A binder for this site on the Josephin domain of the Caenorhabditis briggsae ataxin-3 homolog faces a mixed surface. Leucine and phenylalanine side chains lie among aspartates and glutamates, so covering the nonpolar groups means approaching charges that are costly to take out of water.

The target sequence is: ISSIFFERQQAALCAQHALNMLLQDSLFTYENLRDLARQMDQMEHDILGNNANAVGRSENMNDSGFFSIQVIEKALETFDLKLINMENPAMAEFKANPLTARAYVLNLREHWFVLRKFGNQWFELNSVKNGPKLLTDTYVKEYLHQFAAENYSIFVVQGILPNSEADDFITL

The starting design, a helical minibinder of 89 residues, is: NEVDRLKAQYARRLSNFNDLMQSQAERNEAPDLADRFQADYEGMMAALDGATTEEDVEAVKRASYPIMREMFRIAARAEERRRRRRRRQ

Computed backbone of the complex, before any changes:
Amino acid sequence: ISSIFFERQQAALCAQHALNMLLQDSLFTYENLRDLARQMDQMEHDILGNNANAVGRSENMNDSGFFSIQVIEKALETFDLKLINMENPAMAEFKANPLTARAYVLNLREHWFVLRKFGNQWFELNSVKNGPKLLTDTYVKEYLHQFAAENYSIFVVQGILPNSEADDFITL
Amino acid sequence: NEVDRLKAQYARRLSNFNDLMQSQAERNEAPDLADRFQADYEGMMAALDGATTEEDVEAVKRASYPIMREMFRIAARAEERRRRRRRRQ
């Protein structure tokens, strides 16, 4: 557990912490996610033209430090990782066998957090908590079921996650 | 052709990434980081320019990931140092 990178959040800046814990490295800051969101807003404005009512203010971030799924997806694109909603029919295998995934990203309202497998054990990485929380396989299944029932958005992480020292040491 | 399309697409991603890194260097008043990031970007672009197959483009992407990861890490450390200085002032 001590080899698992963990960031405890201050305030409502959970997106950067979730991404860093997913990738097991201190890569993202509020500032680089904000700049990314602004870059996305500018590209959208350019596509729509000047008259677009650069509409809908920023759909990519708000004043409380929340970042949209689109910003999260764009950030992960740098590392060739994708988030696909678990309800997408392409994810049916993971819906039936949730333990075969390597990680999940979860969102309810304005909070992002991660479930990630290290070796053969699952952990909740949630920046509002005091550290990584070990989850049993049974608990992971129940947890995802409960989250779906409570209207959480659950995203299956697709692609090759960077190797972490925890993967080498958490083999029980 | 398909290879040219993939190269153009990835070139745009690298260019957008460099713009992001340059903005971070500027915010942190770190022209040495701006130079480092530009050199890294130019190296990745040169590798992409040499790609002639779809497999080559994928290999360039894979080789670029650790470079971009390190650029992110450097920028994050610079931002944290800037925040510490501002708290003392």

Every structure and binding outcome here comes from computation rather than experiment. Each step makes one replacement in the best design so far, and only a predicted improvement is carried forward. Residues belong to the binder unless assigned to the target.

## Step 1: Y65→I

Y65, on helix 3, lies against target F79 and D80 and hydrogen-bonds to the latter. When Y65→I is introduced, predicted binding improves, and the replacement is kept. Isoleucine retains the contact with target F79 without the hydrogen bond, suggesting that an aliphatic chain suits this spot better than a phenol ring.

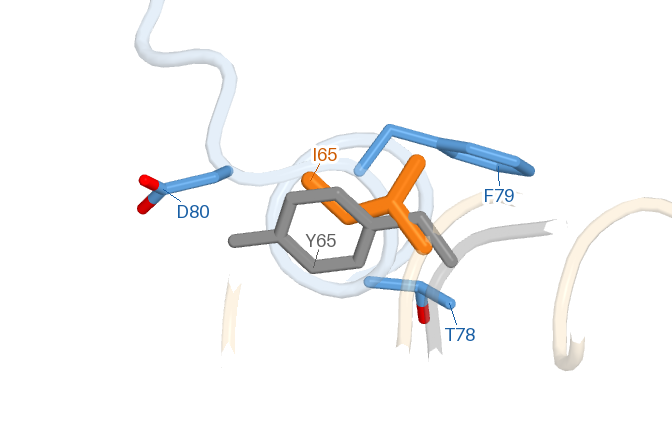
Y65→I beside target T78, F79 and D80, with the old side chain gray, the new one orange and target residues blue. These views use one predicted model apiece and draw its polar contacts as dashes; the text follows the consensus of the predictions, so the two can differ.

## Step 2: D19→W

D19, on helix 1, only grazes target Q39. The prediction for D19→W is that binding goes down. Tryptophan rests against that glutamine, but the added contact may not repay placing a large ring system at a polar edge.

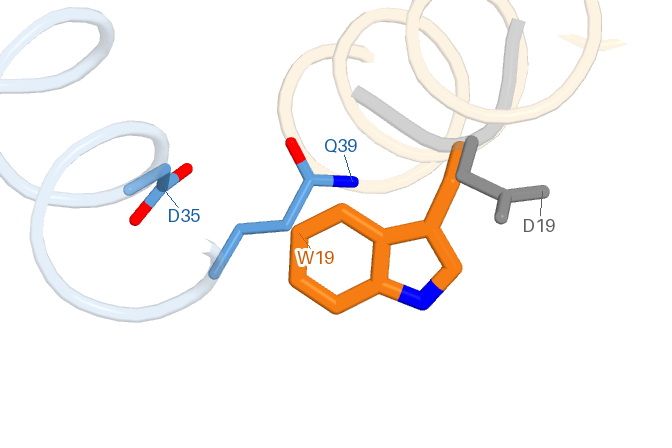
D19→W with target D35 and Q39.

## Step 3: M68→R

M68, on helix 3, touches target T78. With M68→R, modelled binding deteriorates sharply relative to the best design so far. Arginine keeps the contact and hydrogen-bonds to that threonine's backbone. Although N16 and L20 gain packing, R13 loses its backbone hydrogen bond and packing at target E77, so the cost may lie in this disturbance more than in arginine itself.

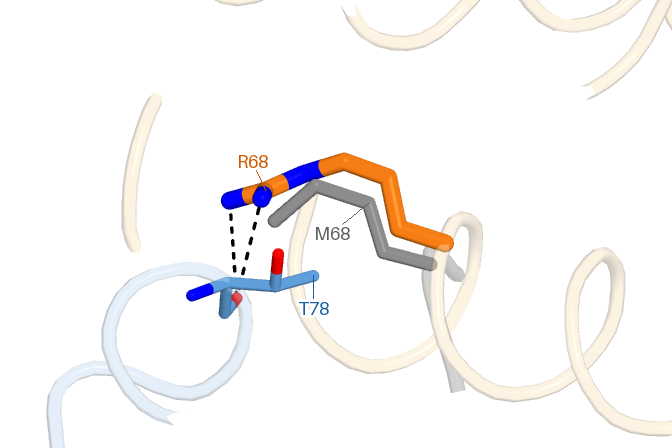
M68→R with target T78.

## Step 4: A76→F

A76, on helix 3, meets target L27. The A76→F variant is predicted to bind about as strongly as the best design so far. The ring spreads along the target loop from S26 to T29, but losing the Q24 hydrogen bond to target D35 and the R83 salt bridge to target E31 may cancel the gain.

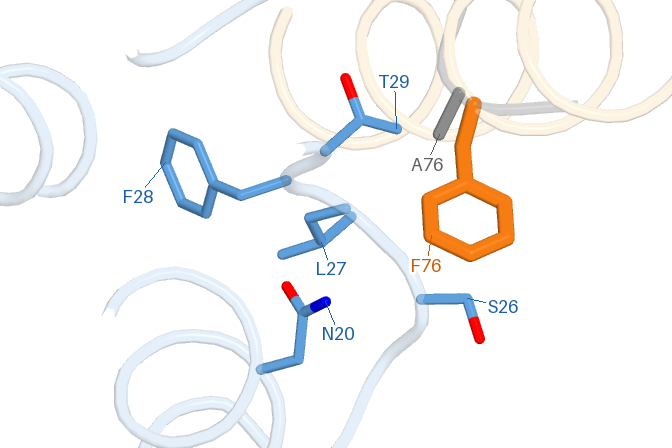
A76→F with target S26, L27, F28 and T29.

## Step 5: Q24→F

Q24, on helix 1, touches target N32 and hydrogen-bonds to target D35. When Q24→F is introduced, computed binding is essentially unchanged. Phenylalanine lies against both residues, while F17 and F72 lose some packing. The glutamine's hydrogen bond appears dispensable.

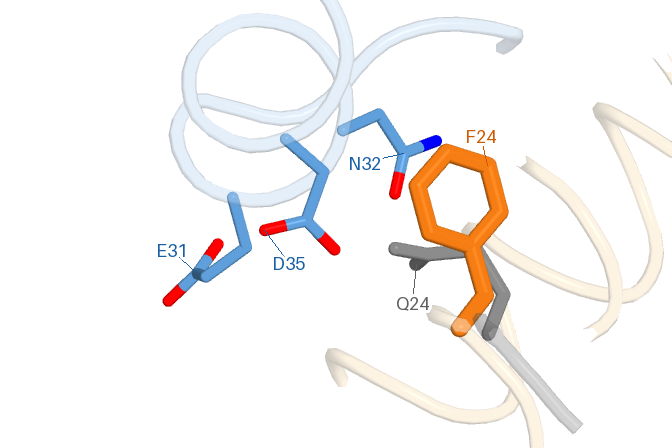
Q24→F with target E31, N32 and D35.

## Step 6: R62→L

R62, on helix 3, has no persistent partner on the target. For R62→L, the binding prediction is flat. Leucine finds no partner either, as expected of a position outside the interface, and a new salt bridge from R27 to target E31 brings no evident benefit.

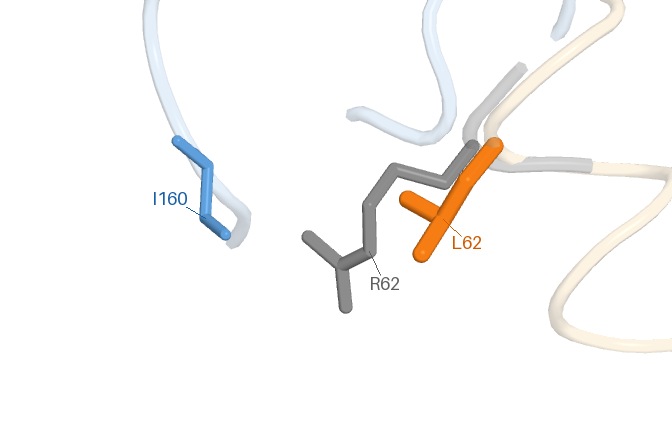
R62→L with target I160.

## Step 7: F72→V

F72, on helix 3, covers target L27, F28, T78 and F79. With F72→V, predicted binding stays about the same. Valine reaches only target L27, but contacts gained elsewhere, including an R27 hydrogen bond to target N32, may compensate. Phenylalanine remains in the design.

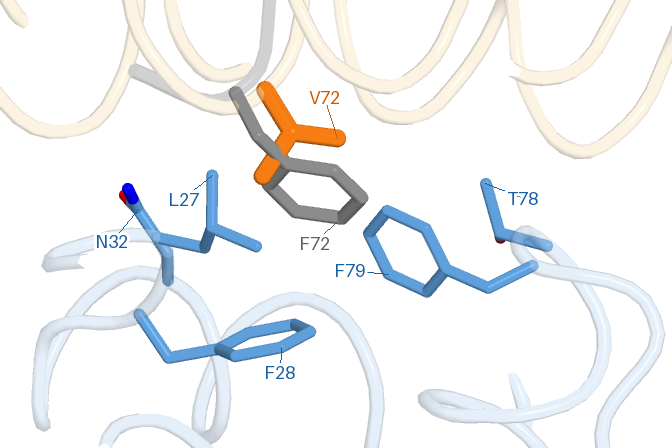
F72→V with target L27, F28, T78 and F79.

## Step 8: S23→T

S23, on helix 1, brushes target D35 in the best design so far. In the model, the S23→T variant seems to bind more strongly, and it is carried forward. Threonine's contact is equally faint, and Q24 loses its hydrogen bond to the same aspartate, so the contacts do not explain the gain.

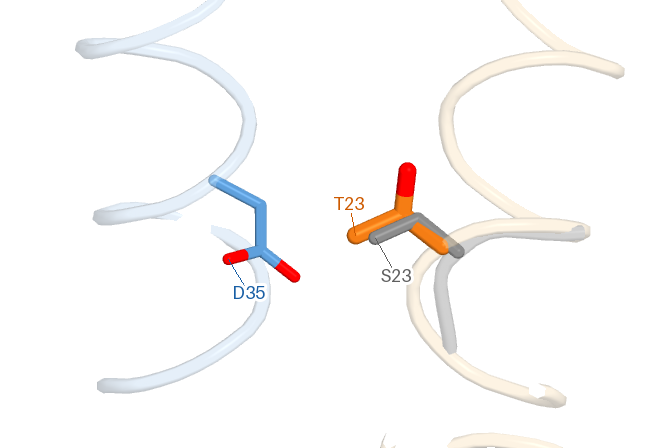
S23→T with target D35.

## Step 9: E79→D

E79, on helix 3, sits against target T29 and the like-charged target E31. When E79→D is introduced, predicted binding is left much as it was. Aspartate hydrogen-bonds to the threonine but stays near the glutamate, and the loss of the R13 salt bridge to target D80 may offset the new bond.

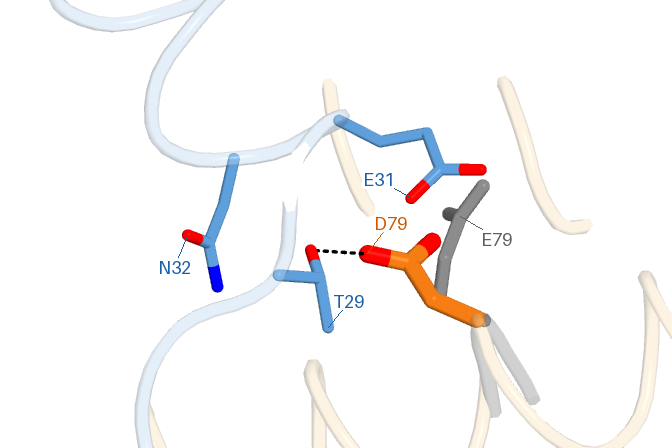
E79→D with target T29, E31 and N32.

## Step 10: D19→S

D19 still makes only glancing contact with target Q39. The computed call for D19→S is that binding holds level. Serine touches the glutamine just as lightly, which suggests that the charge is unnecessary and that tryptophan's earlier penalty reflects its bulk.

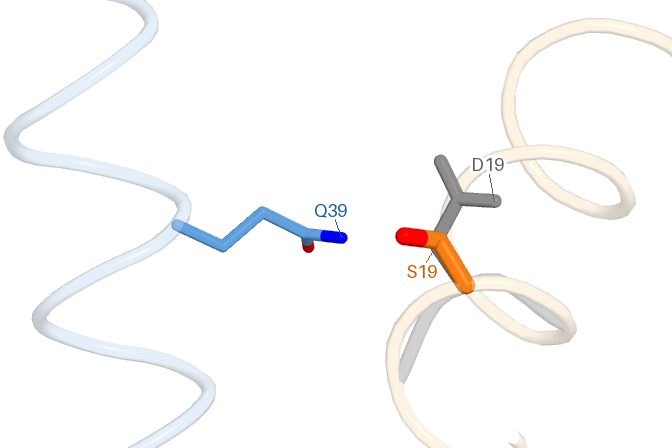
D19→S with target Q39.

## Step 11: R27→Y

R27, on helix 1, lies along target E31 and forms a salt bridge with target D35, despite the nearby positive charge of target R34. With R27→Y, predicted binding deteriorates greatly. Tyrosine preserves the packing but cannot form an ion pair. That loss is the likely cause, and new Q24 hydrogen bonds to target E31 and D35 do not make up for it.

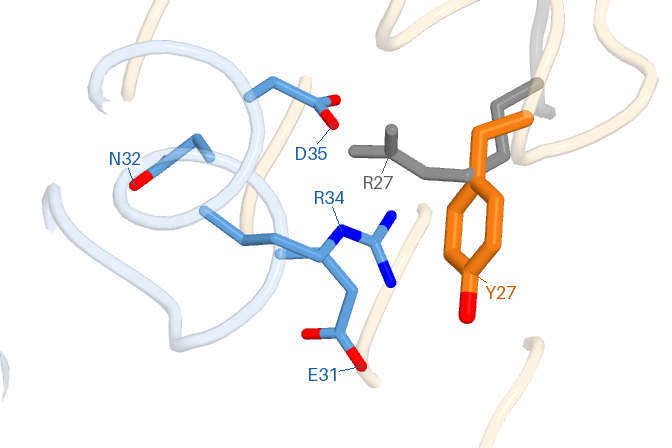
R27→Y with target E31, R34 and D35.

## Step 12: T23→F

T23 is in marginal contact with target D35. The T23→F variant is expected to bind far less strongly than the best design so far. Its ring presses on that aspartate, while R13 and I65 lose contacts with target D80. A bulky nonpolar group plausibly shields the carboxylate from water and shifts the binder, as serine and threonine need not.

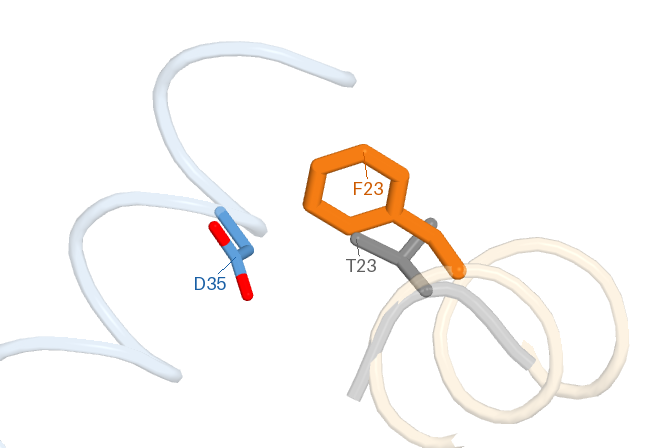
T23→F with target D35.

## Step 13: F72→L

F72 still spans target L27, F28, T78 and F79. When F72→L is introduced, modelled binding improves, and leucine is retained. It gives up the threonine but holds the hydrophobic residues, and L20 gains contact with target Q39. Leucine may fit this patch more easily than a rigid ring while offering reach that valine lacks.

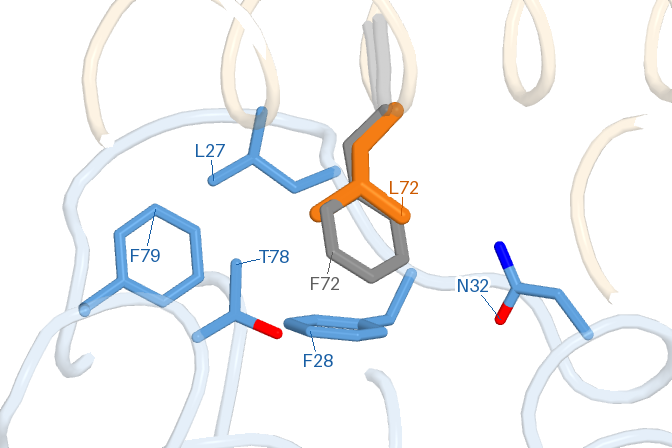
F72→L with target L27, F28, T78 and F79.

## Step 14: N16→D

N16, on helix 1, hydrogen-bonds through its backbone to target Q39. For N16→D, predicted binding is flat. Aspartate keeps the bond and also touches target M43. The tolerance probably arises because a main-chain bond needs no particular side chain.

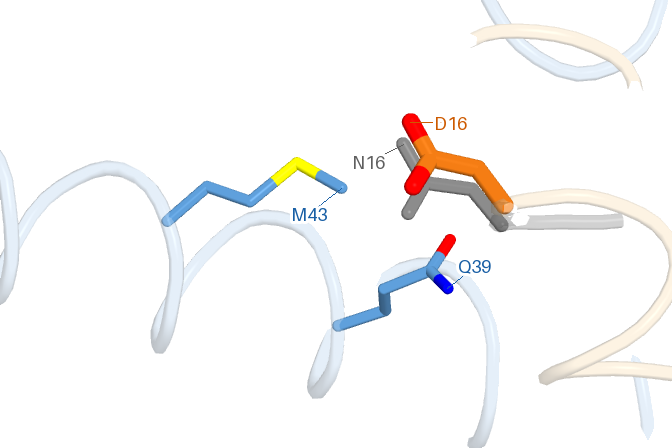
N16→D with target Q39 and M43.

## Step 15: R13→G

R13, on helix 1, rests on target E77, hydrogen-bonds to its backbone and forms salt bridges with target E77 and D80. With R13→G, computed binding falls steeply. Glycine makes no lasting contact, and N16 and L20 also lose interactions. R5, Q9 and K61 engage the target instead, suggesting that the binder shifts once its anchor is gone; glycine may also loosen the helix.

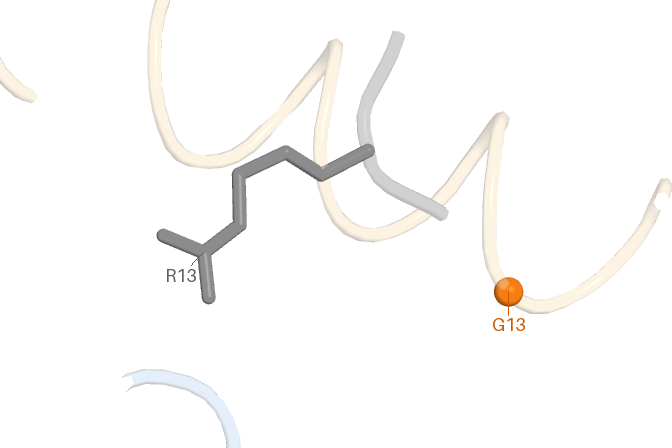
R13→G, with the old binder laid onto the new pose and no target residue near enough to draw.

## Step 16: M68→R

M68 still touches target T78, now in a design containing T23 and L72. This M68→R variant is predicted to bind about as strongly as the best design so far. Arginine again bonds to the threonine's backbone, and R69 loses its bond to the backbone of target L23, but R13 keeps its hold. The contrast with step 3 suggests that the cost depends on the surrounding residues.

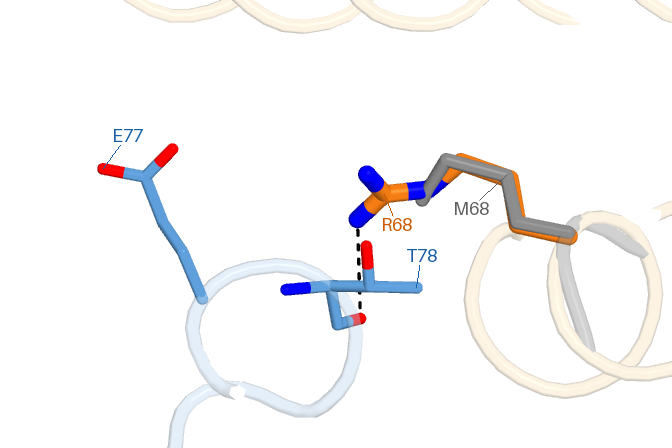
M68→R with target E77 and T78.

## Step 17: M71→Q

M71, on helix 3, makes no consistent contact with the target. When M71→Q is introduced, expected binding is essentially unchanged. Glutamine also stays clear of the target, which probably explains why the added polarity matters little.

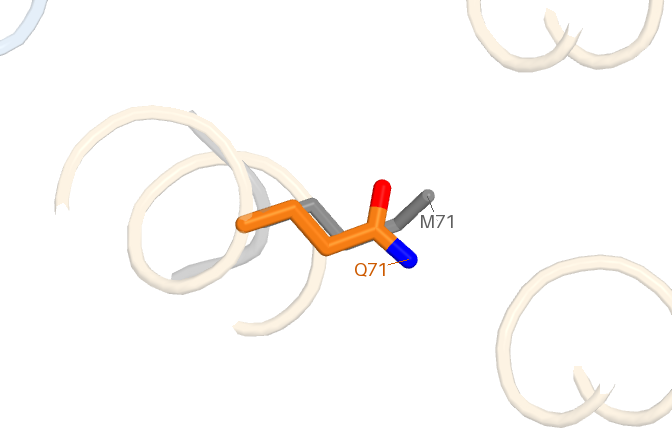
M71→Q, with no target residue near enough to draw.

## Step 18: I65→R

I65 leans on target F79. The prediction for I65→R is that binding stays level, so isoleucine remains. Arginine keeps that contact, presumably through its aliphatic stem, and adds a salt bridge to target D80, while L20 leaves target Q39. As with tyrosine, a polar link from here to the aspartate seems to offer no net advantage.

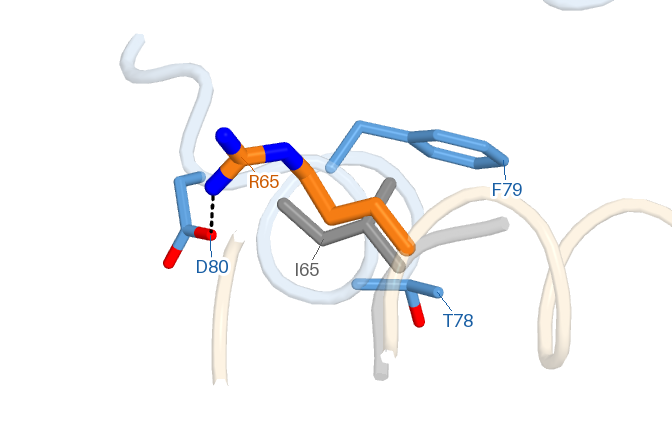
I65→R with target T78, F79 and D80.

## Step 19: E79→R

E79 still contacts target T29 and E31, close to the latter's negative charge. With E79→R, predicted binding deteriorates severely. Arginine pairs with target E31 but leaves target T29, R83 loses its own bridge to that glutamate, and L20 loses packing on target L36 and Q39. The new ion pair may merely displace an existing one while unsettling helix 1.

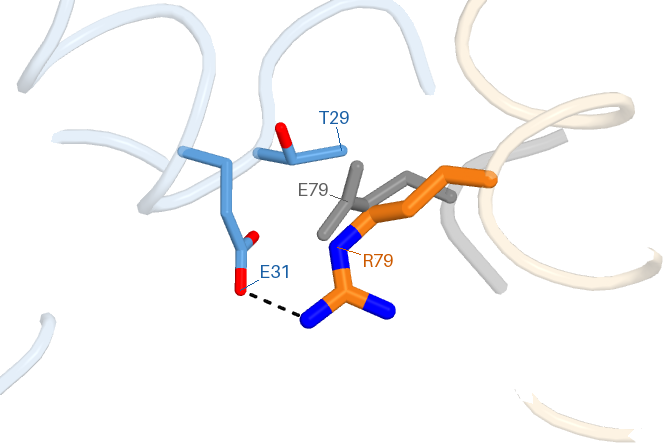
E79→R with target T29 and E31.

## The resulting design and the target's preferences

The best design overall combines Y65→I, S23→T and F72→L. It is predicted to bind far better than the start, with a confidently modelled interface.

Its sequence is: NEVDRLKAQYARRLSNFNDLMQTQAERNEAPDLADRFQADYEGMMAALDGATTEEDVEAVKRASIPIMREMLRIAARAEERRRRRRRRQ

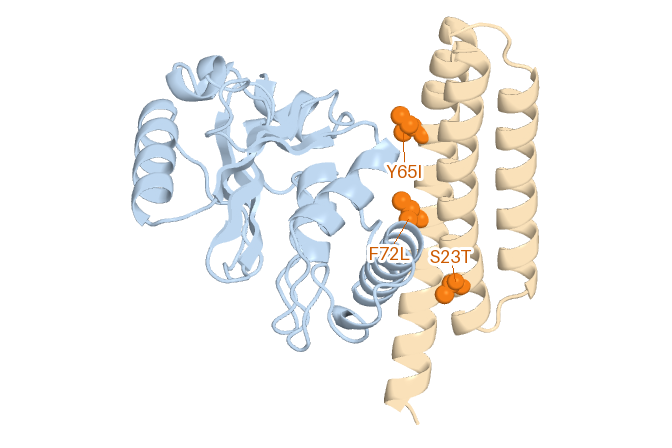
The final complex, with the target pale blue, the binder pale orange and side chains that differ from the start as orange spheres.

The predictions favor medium-sized aliphatic side chains over the target's hydrophobic patch: leucine at binder position 72 against target L27, F28 and F79, and isoleucine at 65 against target F79, where arginine does about as well. F17 and M68 add packing on target T78, and L20 on target D35, L36 and Q39.

Around this patch, the predictions favor arginines that meet the target's acids. R13, paired with target E77 and D80, and R27, paired with target D35, have the strongest support, since the replacement tried at each is very costly. R69 and R73 pair with target D25, and R83 with target E31, although no step tests them directly.

Position 23 fares best with a small polar threonine, and position 79 accepts either acid. The predictions argue against large aromatic groups at binder positions 19 and 23, against arginine at 79, where the nearby target acid already has a partner, and against arginine at 68, which is neutral at best. Added contacts bring no reliable gain in predicted binding, particularly when they displace established ones.